The target is the SPOR domain-containing protein from Longispora fulva.

Target sequence: MTEIARFWNGRLDDAARAEVFIRRHPNGTFEVQATVAGKNRLVEHLTRQRAEALAAALTAGSGWRRVAPARLSR

Starting nanobody (VHH), numbered sequentially along the chain: QVQLQESGGGLVQPGGSLRLSCAASGTDVSRNMMGWYRQAPGKERELVASINPKGITVYAESVEGRFTISRDNVKNTLYLQMNSLKPEDTAMYYCRDFWGPSWGQGTQVTVSS

Structure prediction before any mutation:
């Protein structure tokens, strides 16, 4: 599984910090994970196009930035 | 307590239309990322459409151009307009706040000749 994108809302404090991740699975499907104020939600079984659109919708607010994705996980 | 109640499902012929409603209480549909999901027998639940607080919409590829998500912020209600319905749209349809903790009972849509 490969992280292909990561977004951060620019907040450092845990109560306001949010991140969104796009990951590709070996079977060619995609997932979007969002973490907000300690909550975690996962949407699976997406095409690449839909995963990117969902992440864009989640990160449309001010302060969001795309950051370097993690290297391939071990 | 957040409550979401889906309605508007039914039996319809291919090519027909339905409008689903989701009456919300305990949450504000305009301030949350709201969505419609569906689950057909033997399949996993899938995202159909979503709308964020800014009004940005996302659709599943299989429904784009045929379905429209919208909301009425005064009535605190989420809608799904479904046009050009196909047998493969047959499923139980659920509305949900993206961060919501649970699923409701849903509303059945059946597209059959």
């Amino acid at each position: 599984m490969t992280e292909i994108a990561r977004f951060w809302n620019g907040r450092l404090d845990d109560a306001a910090r949010a991140e969104v991740f796009i990951r590709r699975h070996p079977n060619g499907t995609f997932e979007v994970q969002a973490t907000v104020a300690g909550k975690n939600r996962l949407v699976e079984h997406l095409t690449r196009q839909r995963a990117e659109a969902l992440a864009a919708a989640l990160t449309a607010g001010s302060g969001w930035r795309r950051v370097a994705p993690a290297r391939l996980s071990r | 307590q957040v409550q979401l109640q889906e309605s508007g499902g039914g039996l319809v012929q291919p090519g027909g239309s339905l409008r689903l409603s989701c009456a919300a209480s305990g949450t504000d549909v305009s301030r949350n990322m709201m969505g419609w999901y569906r689950q057909a027998p033997g399949k996993e639940r899938e995202l159909v459409a979503s709308i964020n607080p800014k009004g940005i919409t996302v659709y599943a590829e299989s429904v784009e151009g045929r379905f429209t998500i919208s909301r009425d912020n005064v009535k605190n209600t989420l809608y799904l307009q479904m046009n050009s319905l196909k047998p493969e749209d047959t499923a139980m349809y659920y509305c949900r706040d993206f961060w919501g903790p649970s699923w409701g009972q849903g509303t059945q849509v059946t597209v059959s000749s």

All structures and binding effects described here come from computation, and none has been measured.

## Round 1: position 100

Changing G to N at position 100 of the binder gives a predicted loss. G100, in CDR3, only grazes the target's R41, and with asparagine the model cannot place the binder reliably. The loop may need glycine's small size or flexibility. The starting design remains the template, the best design so far.

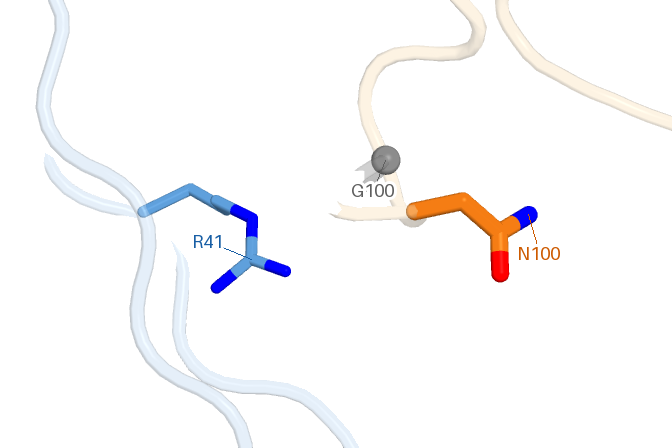
G to N at position 100, overlaid on the earlier pose near R41, with the old side chain gray, the new one orange and the target blue. Only one of the repeated predictions is pictured each time, with dashes for its possible hydrogen bonds; only those that persist from model to model count as bonds in the text.

## Round 2: position 98

With F to I at position 98, the binder is less likely to bind, by the model. Its F98 lies against target A34, R41, V43 and L58, bridging strands and a helix. The variant has no dependable pose, perhaps because a smaller, branched side chain cannot span this largely nonpolar patch. F98 stays.

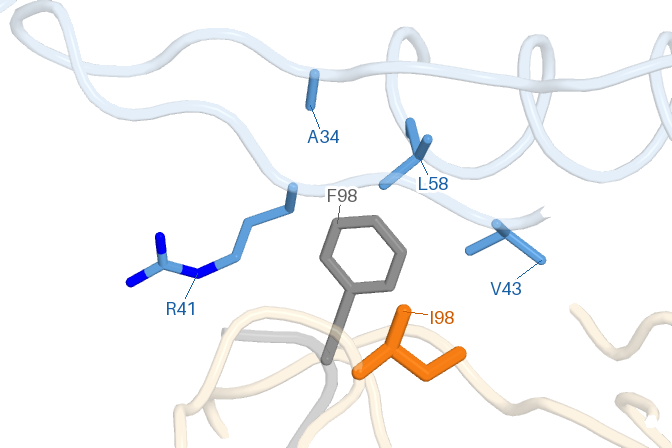
F to I at position 98, with target A34, R41, V43 and L58.

## Round 3: position 50

S to F at position 50 brings a large predicted gain. The CDR2 serine hardly reaches the target's L54, whereas phenylalanine rests on L54, A57 and L58, probably filling a gap over this hydrophobic helix face. Binder L47 also picks up target V43, and binder G100 gains a backbone hydrogen bond to target R41. This becomes the template.

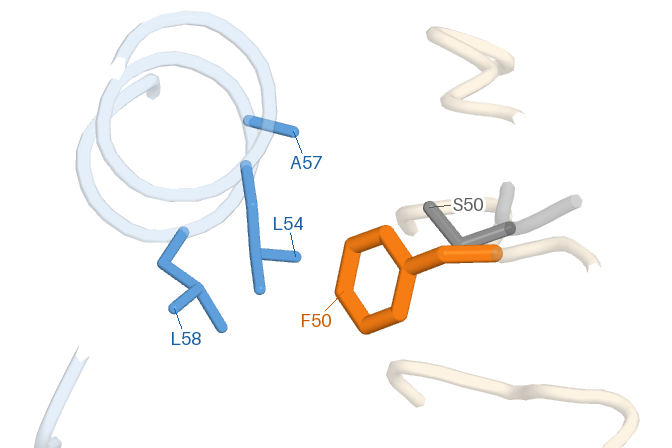
S to F at position 50, with target L54, A57 and L58.

## Round 4: position 99

W to F at position 99 is expected to enhance affinity. The CDR3 tryptophan spreads over target A34, T35, V36, K39, N40 and R41. Phenylalanine keeps A34, V36 and R41, along with the backbone hydrogen bond to R41, and adds L58. The smaller ring may sit better between strands and helix, although binder F98 loses touch with target A34. The edit is carried forward.

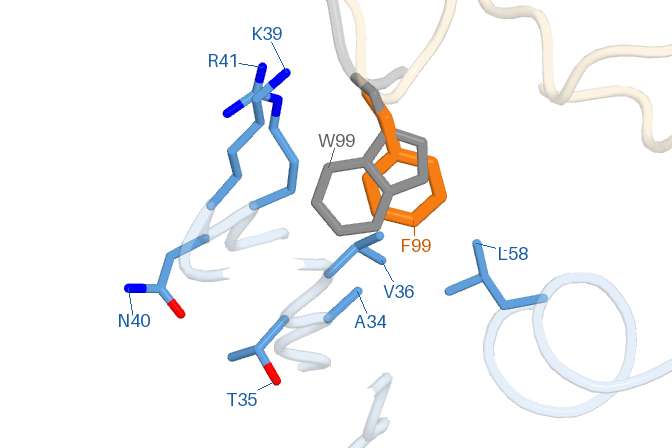
W to F at position 99, with target residues including A34, V36, R41 and L58.

## Round 5: position 101

Predicted binding is essentially unchanged by P to A at position 101. Both CDR3 residues merely brush the target's R41, which suggests that proline's rigid ring contributes little here. The template keeps P101.

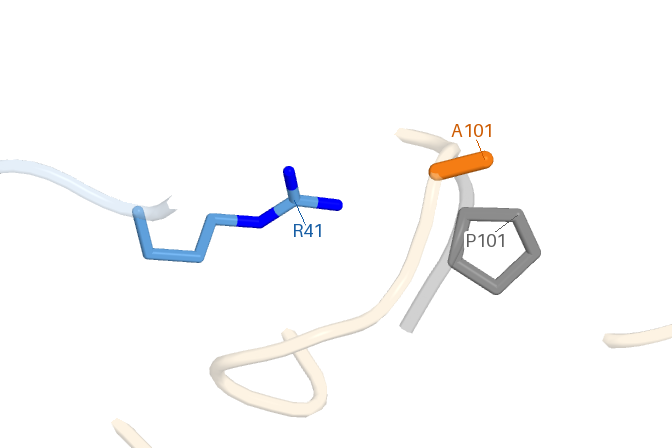
P to A at position 101, with target R41.

## Round 6: position 98

F to Y at position 98 is predicted to be severely damaging. Binder F98 nestles against target R41, V43 and L58 and makes a backbone hydrogen bond to R41, but the tyrosine variant cannot be placed with confidence. The added hydroxyl may be crowded or buried without a partner. Together with the isoleucine result, this suggests a site closely matched to phenylalanine, which is retained.

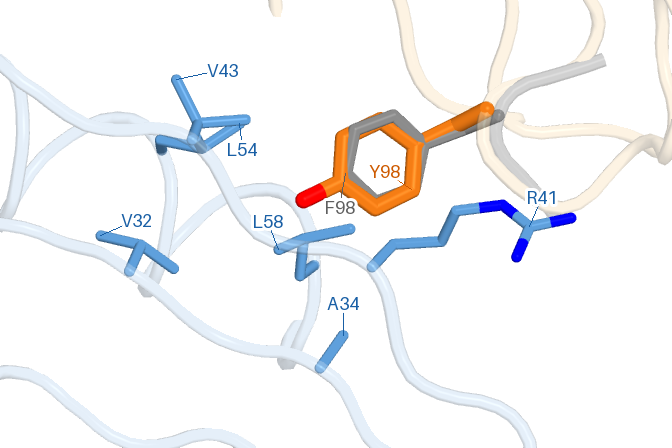
Y in place of F at position 98, with target residues including R41, V43 and L58.

## Round 7: position 59

Y to I at position 59 is predicted to be tolerated, with no clear change. This CDR2 position hydrogen-bonds to the target's R50 through its backbone, which isoleucine does equally. Binder E64 stops leaning on that arginine, at no evident cost. The template is unchanged.

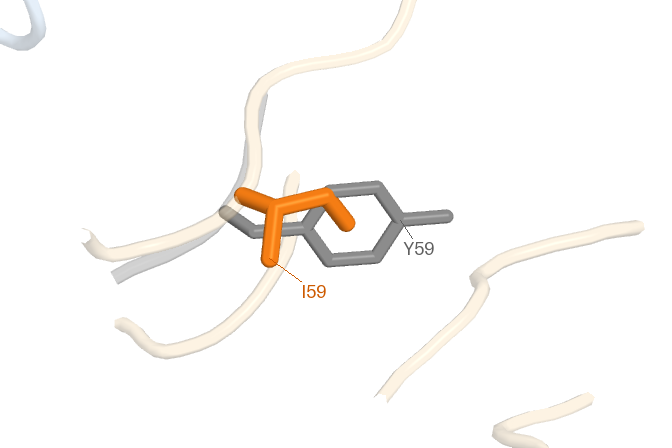
Y to I at position 59, with no target residue near enough to draw.

## Round 8: position 99

A large predicted loss follows F to V at position 99. Valine preserves the backbone hydrogen bond to target R41, but of the ring's packing partners, A34, V36, R41 and L58, it reaches only V36. It is probably too short for the site despite being hydrophobic. F99 stays.

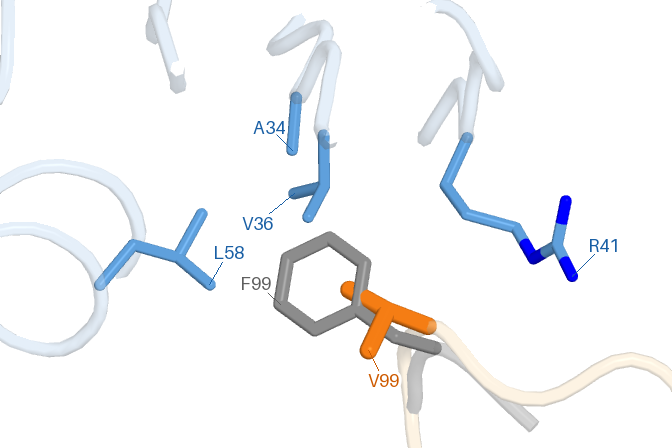
F to V at position 99, with target A34, V36, R41 and L58.

## Round 9: positions 59 and 101

Y to N at position 59 and P to A at position 101 are together predicted to be advantageous. Binder N59 gives up the backbone hydrogen bond to target R50, and A101 only skims target R41, as proline did. The new contacts lie elsewhere: framework E61 meets target T47 and forms a salt bridge with target R50, while binder F99 adds a backbone hydrogen bond to target K39.

The alanine alone was neutral in round 5, so the benefit may come from N59 or from the pairing, perhaps through a small shift in how the binder sits. Both edits enter the template.

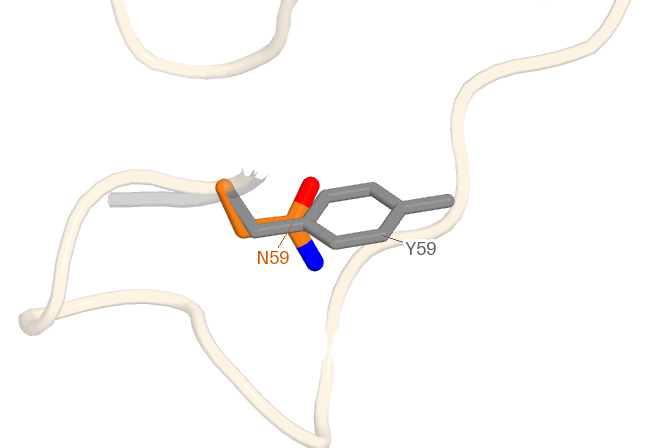
Y to N at position 59, with no target residue within drawing range.

## Round 10: positions 52 and 59

Combining N to G at position 52 with N to K at position 59 is expected to reduce affinity sharply. In the template, CDR2's N52 hydrogen-bonds to the backbone of target A57, and N59 sits at the fringe of target R50. The variant has no reliable pose. Glycine removes the bonding side chain and lysine could repel the arginine, but the two effects cannot be separated. Neither edit is kept.

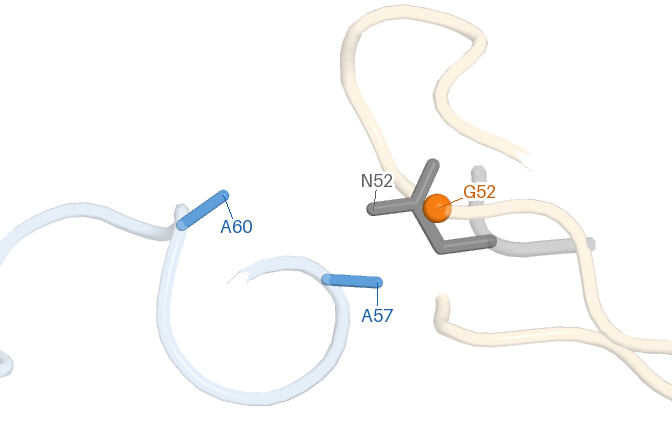
N to G at position 52, with target A57 and A60.

## Round 11: position 101

A to V at position 101 leaves predicted binding about the same. Valine, like alanine, has little contact with the target's R41. The backbone hydrogen bond from binder F99 to target K39 disappears, so that bond seems dispensable. A101 remains.

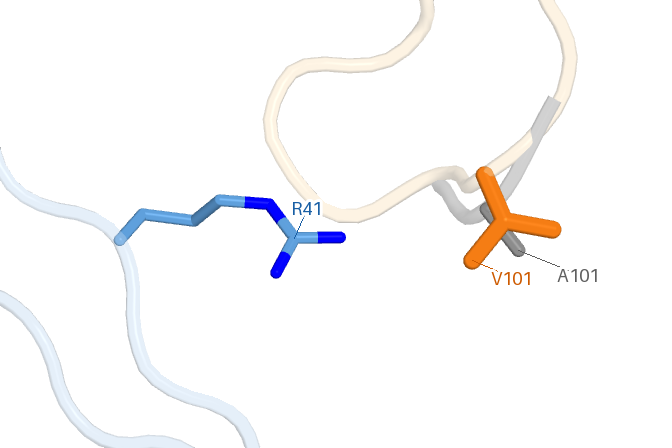
A to V at position 101, with target R41.

## Round 12: positions 52 and 101

With N to L at position 52 and A to Y at position 101, the design is far less likely to bind, by the model, and no convincing pose emerges. Leucine cannot replace the hydrogen bond from binder N52 to the backbone of target A57. Tyrosine adds considerable bulk where alanine just grazed target R41. Either could be responsible, and both are dropped.

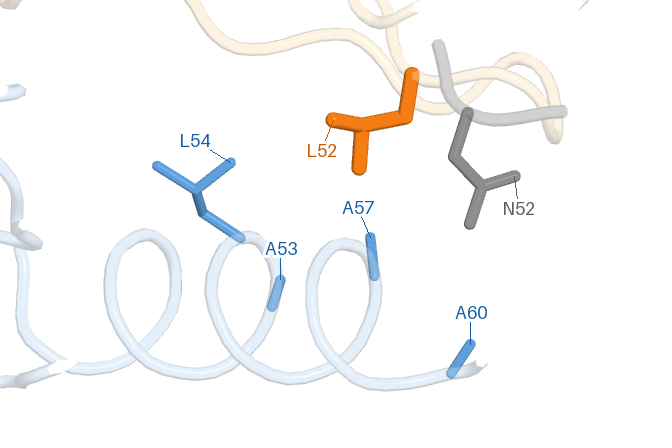
N to L at position 52, with target A53, L54, A57 and A60.

## Round 13: positions 99 and 100

Predicted binding is greatly reduced by F to E at position 99 together with G to W at position 100. In the template, F99 covers target A34, V36, R41 and L58, and both binder residues make backbone hydrogen bonds to R41. The model finds no trustworthy placement for the variant. A charge replacing the ring and bulk replacing the glycine could each disrupt this stretch. The template stands.

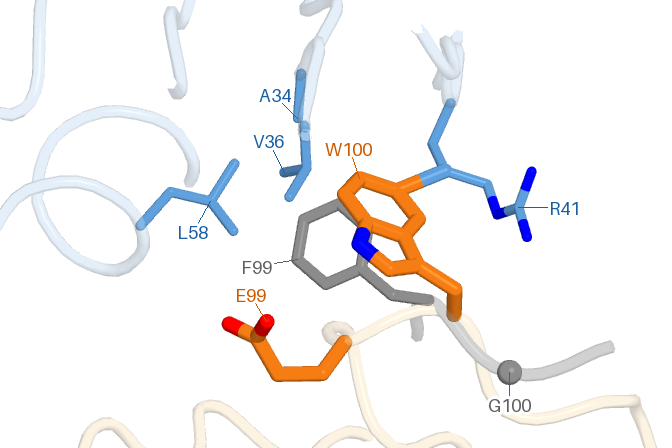
F to E at position 99 and G to W at position 100, with target A34, V36, R41 and L58.

## Round 14: position 99

On its own, F to E at position 99 gives a large predicted loss, again without a dependable pose, so it is damaging even without the tryptophan. Although target K39 and R41 offer positive charges nearby, glutamate probably ends up facing nonpolar A34, V36 and L58, where shedding its water is costly. F99 is kept.

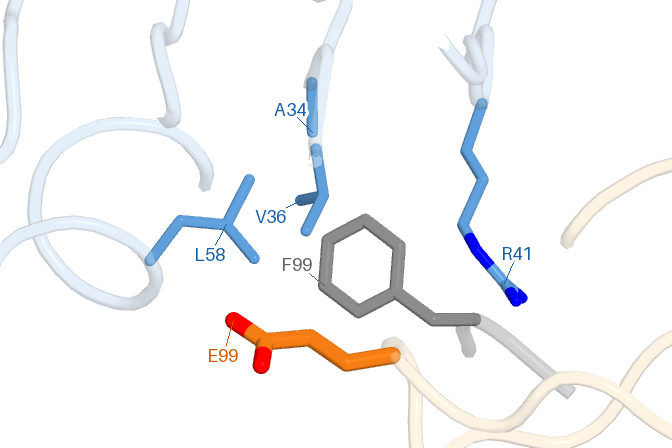
F to E at position 99, with target A34, V36, R41 and L58.

## Round 15: position 100

G to K at position 100 is expected to reduce affinity. Glycine's backbone hydrogen bond to target R41 gives way to marginal contact, and binder F99 loses its bond to target K39. Charge repulsion may contribute, but neutral asparagine also gave a predicted loss, so a need for glycine's compactness or flexibility fits both results better. G100 stays.

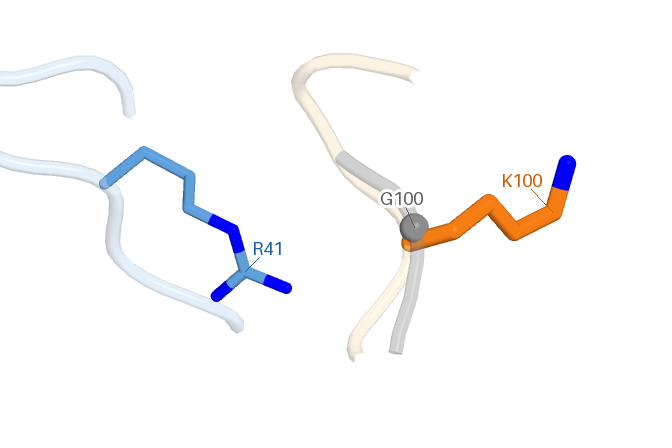
G to K at position 100, with target R41.

## Round 16: position 99

F to I at position 99 is predicted to be damaging. Isoleucine holds on to target V36 and the backbone hydrogen bond to R41, but loses the packing against A34, R41 and L58 and the bond to K39. As with valine, a branched aliphatic side chain seems unable to cover what a flat ring does. The edit is discarded.

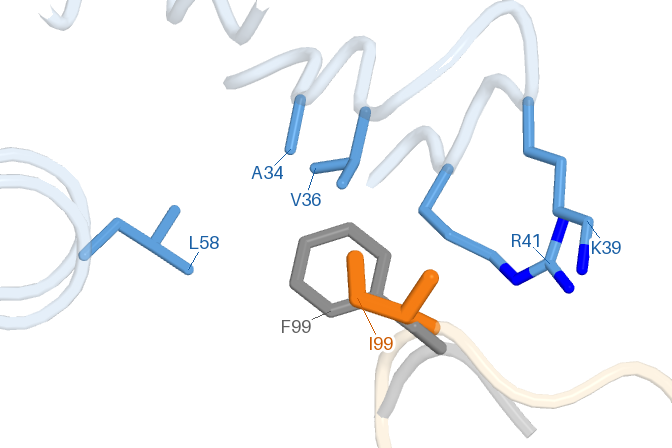
F to I at position 99, with target A34, V36, K39, R41 and L58.

## Round 17: position 101

The model predicts neither gain nor loss for A to N at position 101. Asparagine lightly touches target K39 as well as R41 but makes no firm contact, consistent with a position on the rim of the interface. The template keeps alanine.

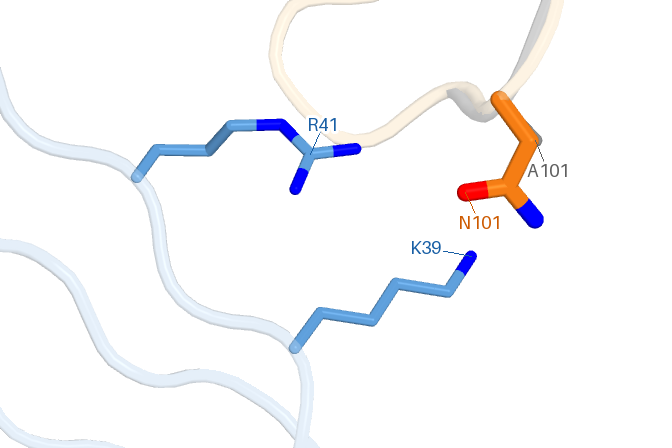
A to N at position 101, with target K39 and R41.

## Round 18: position 96

R to D at position 96 produces a large predicted loss. CDR3's R96 lies close to the like-charged target R41, and aspartate turns that into a salt bridge. Binder Y37 also gains a hydrogen bond to R41, and binder N52 settles against target A57. However, binder F99 loses its backbone hydrogen bonds to both target K39 and R41. The new pairing may pull R41 or the loop out of position, costing more than it supplies. R96 stays.

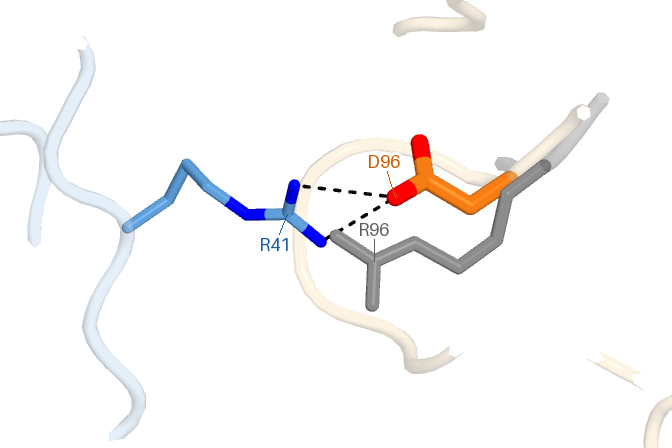
R to D at position 96, with target R41.

## The final design

The best design is the template from round 9, with a confidently modelled interface and a large predicted gain over the start. It carries S to F at position 50, Y to N at position 59, W to F at position 99 and P to A at position 101.

Final sequence: QVQLQESGGGLVQPGGSLRLSCAASGTDVSRNMMGWYRQAPGKERELVAFINPKGITVNAESVEGRFTISRDNVKNTLYLQMNSLKPEDTAMYYCRDFFGASWGQGTQVTVSS

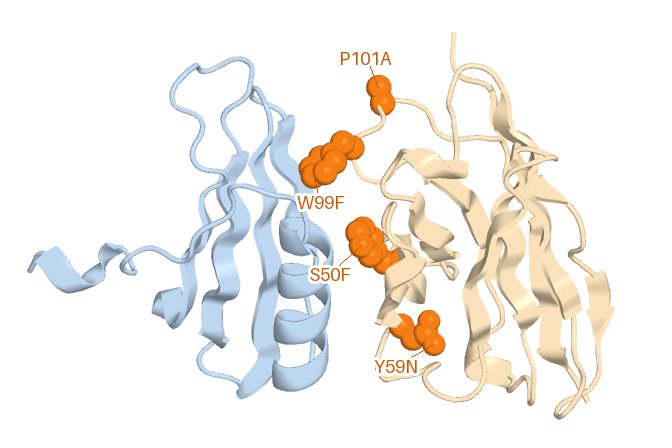
The final complex, with the target pale blue, the binder pale orange and the side chains that differ from the start as orange spheres.

## What this target wants

The predictions favor phenylalanines over the target's hydrophobic surface: binder F50 on helix residues L54, A57 and L58, F98 on R41, V43 and L58, and F99 on A34, V36, R41 and L58. Fit appears to matter as much as hydrophobicity. Avoid isoleucine or tyrosine at 98 and branched or acidic side chains at 99, where even tryptophan trails phenylalanine.

They also favor preserving the backbone hydrogen bonds from binder positions 98 to 100 to target R41, with glycine at 100. Arginine at 96 is preferred to aspartate despite the apparent charge conflict.

Around this core, binder E61 and E64 form salt bridges with target R50, while binder N52 and K54 hydrogen-bond to the backbone of target A57 and A60. N52 is prudent to keep, though it was only replaced alongside other edits. Position 59 accepts tyrosine or isoleucine, and the best predicted design pairs asparagine there with A101. Position 101 tolerates a range of small side chains, polar or nonpolar.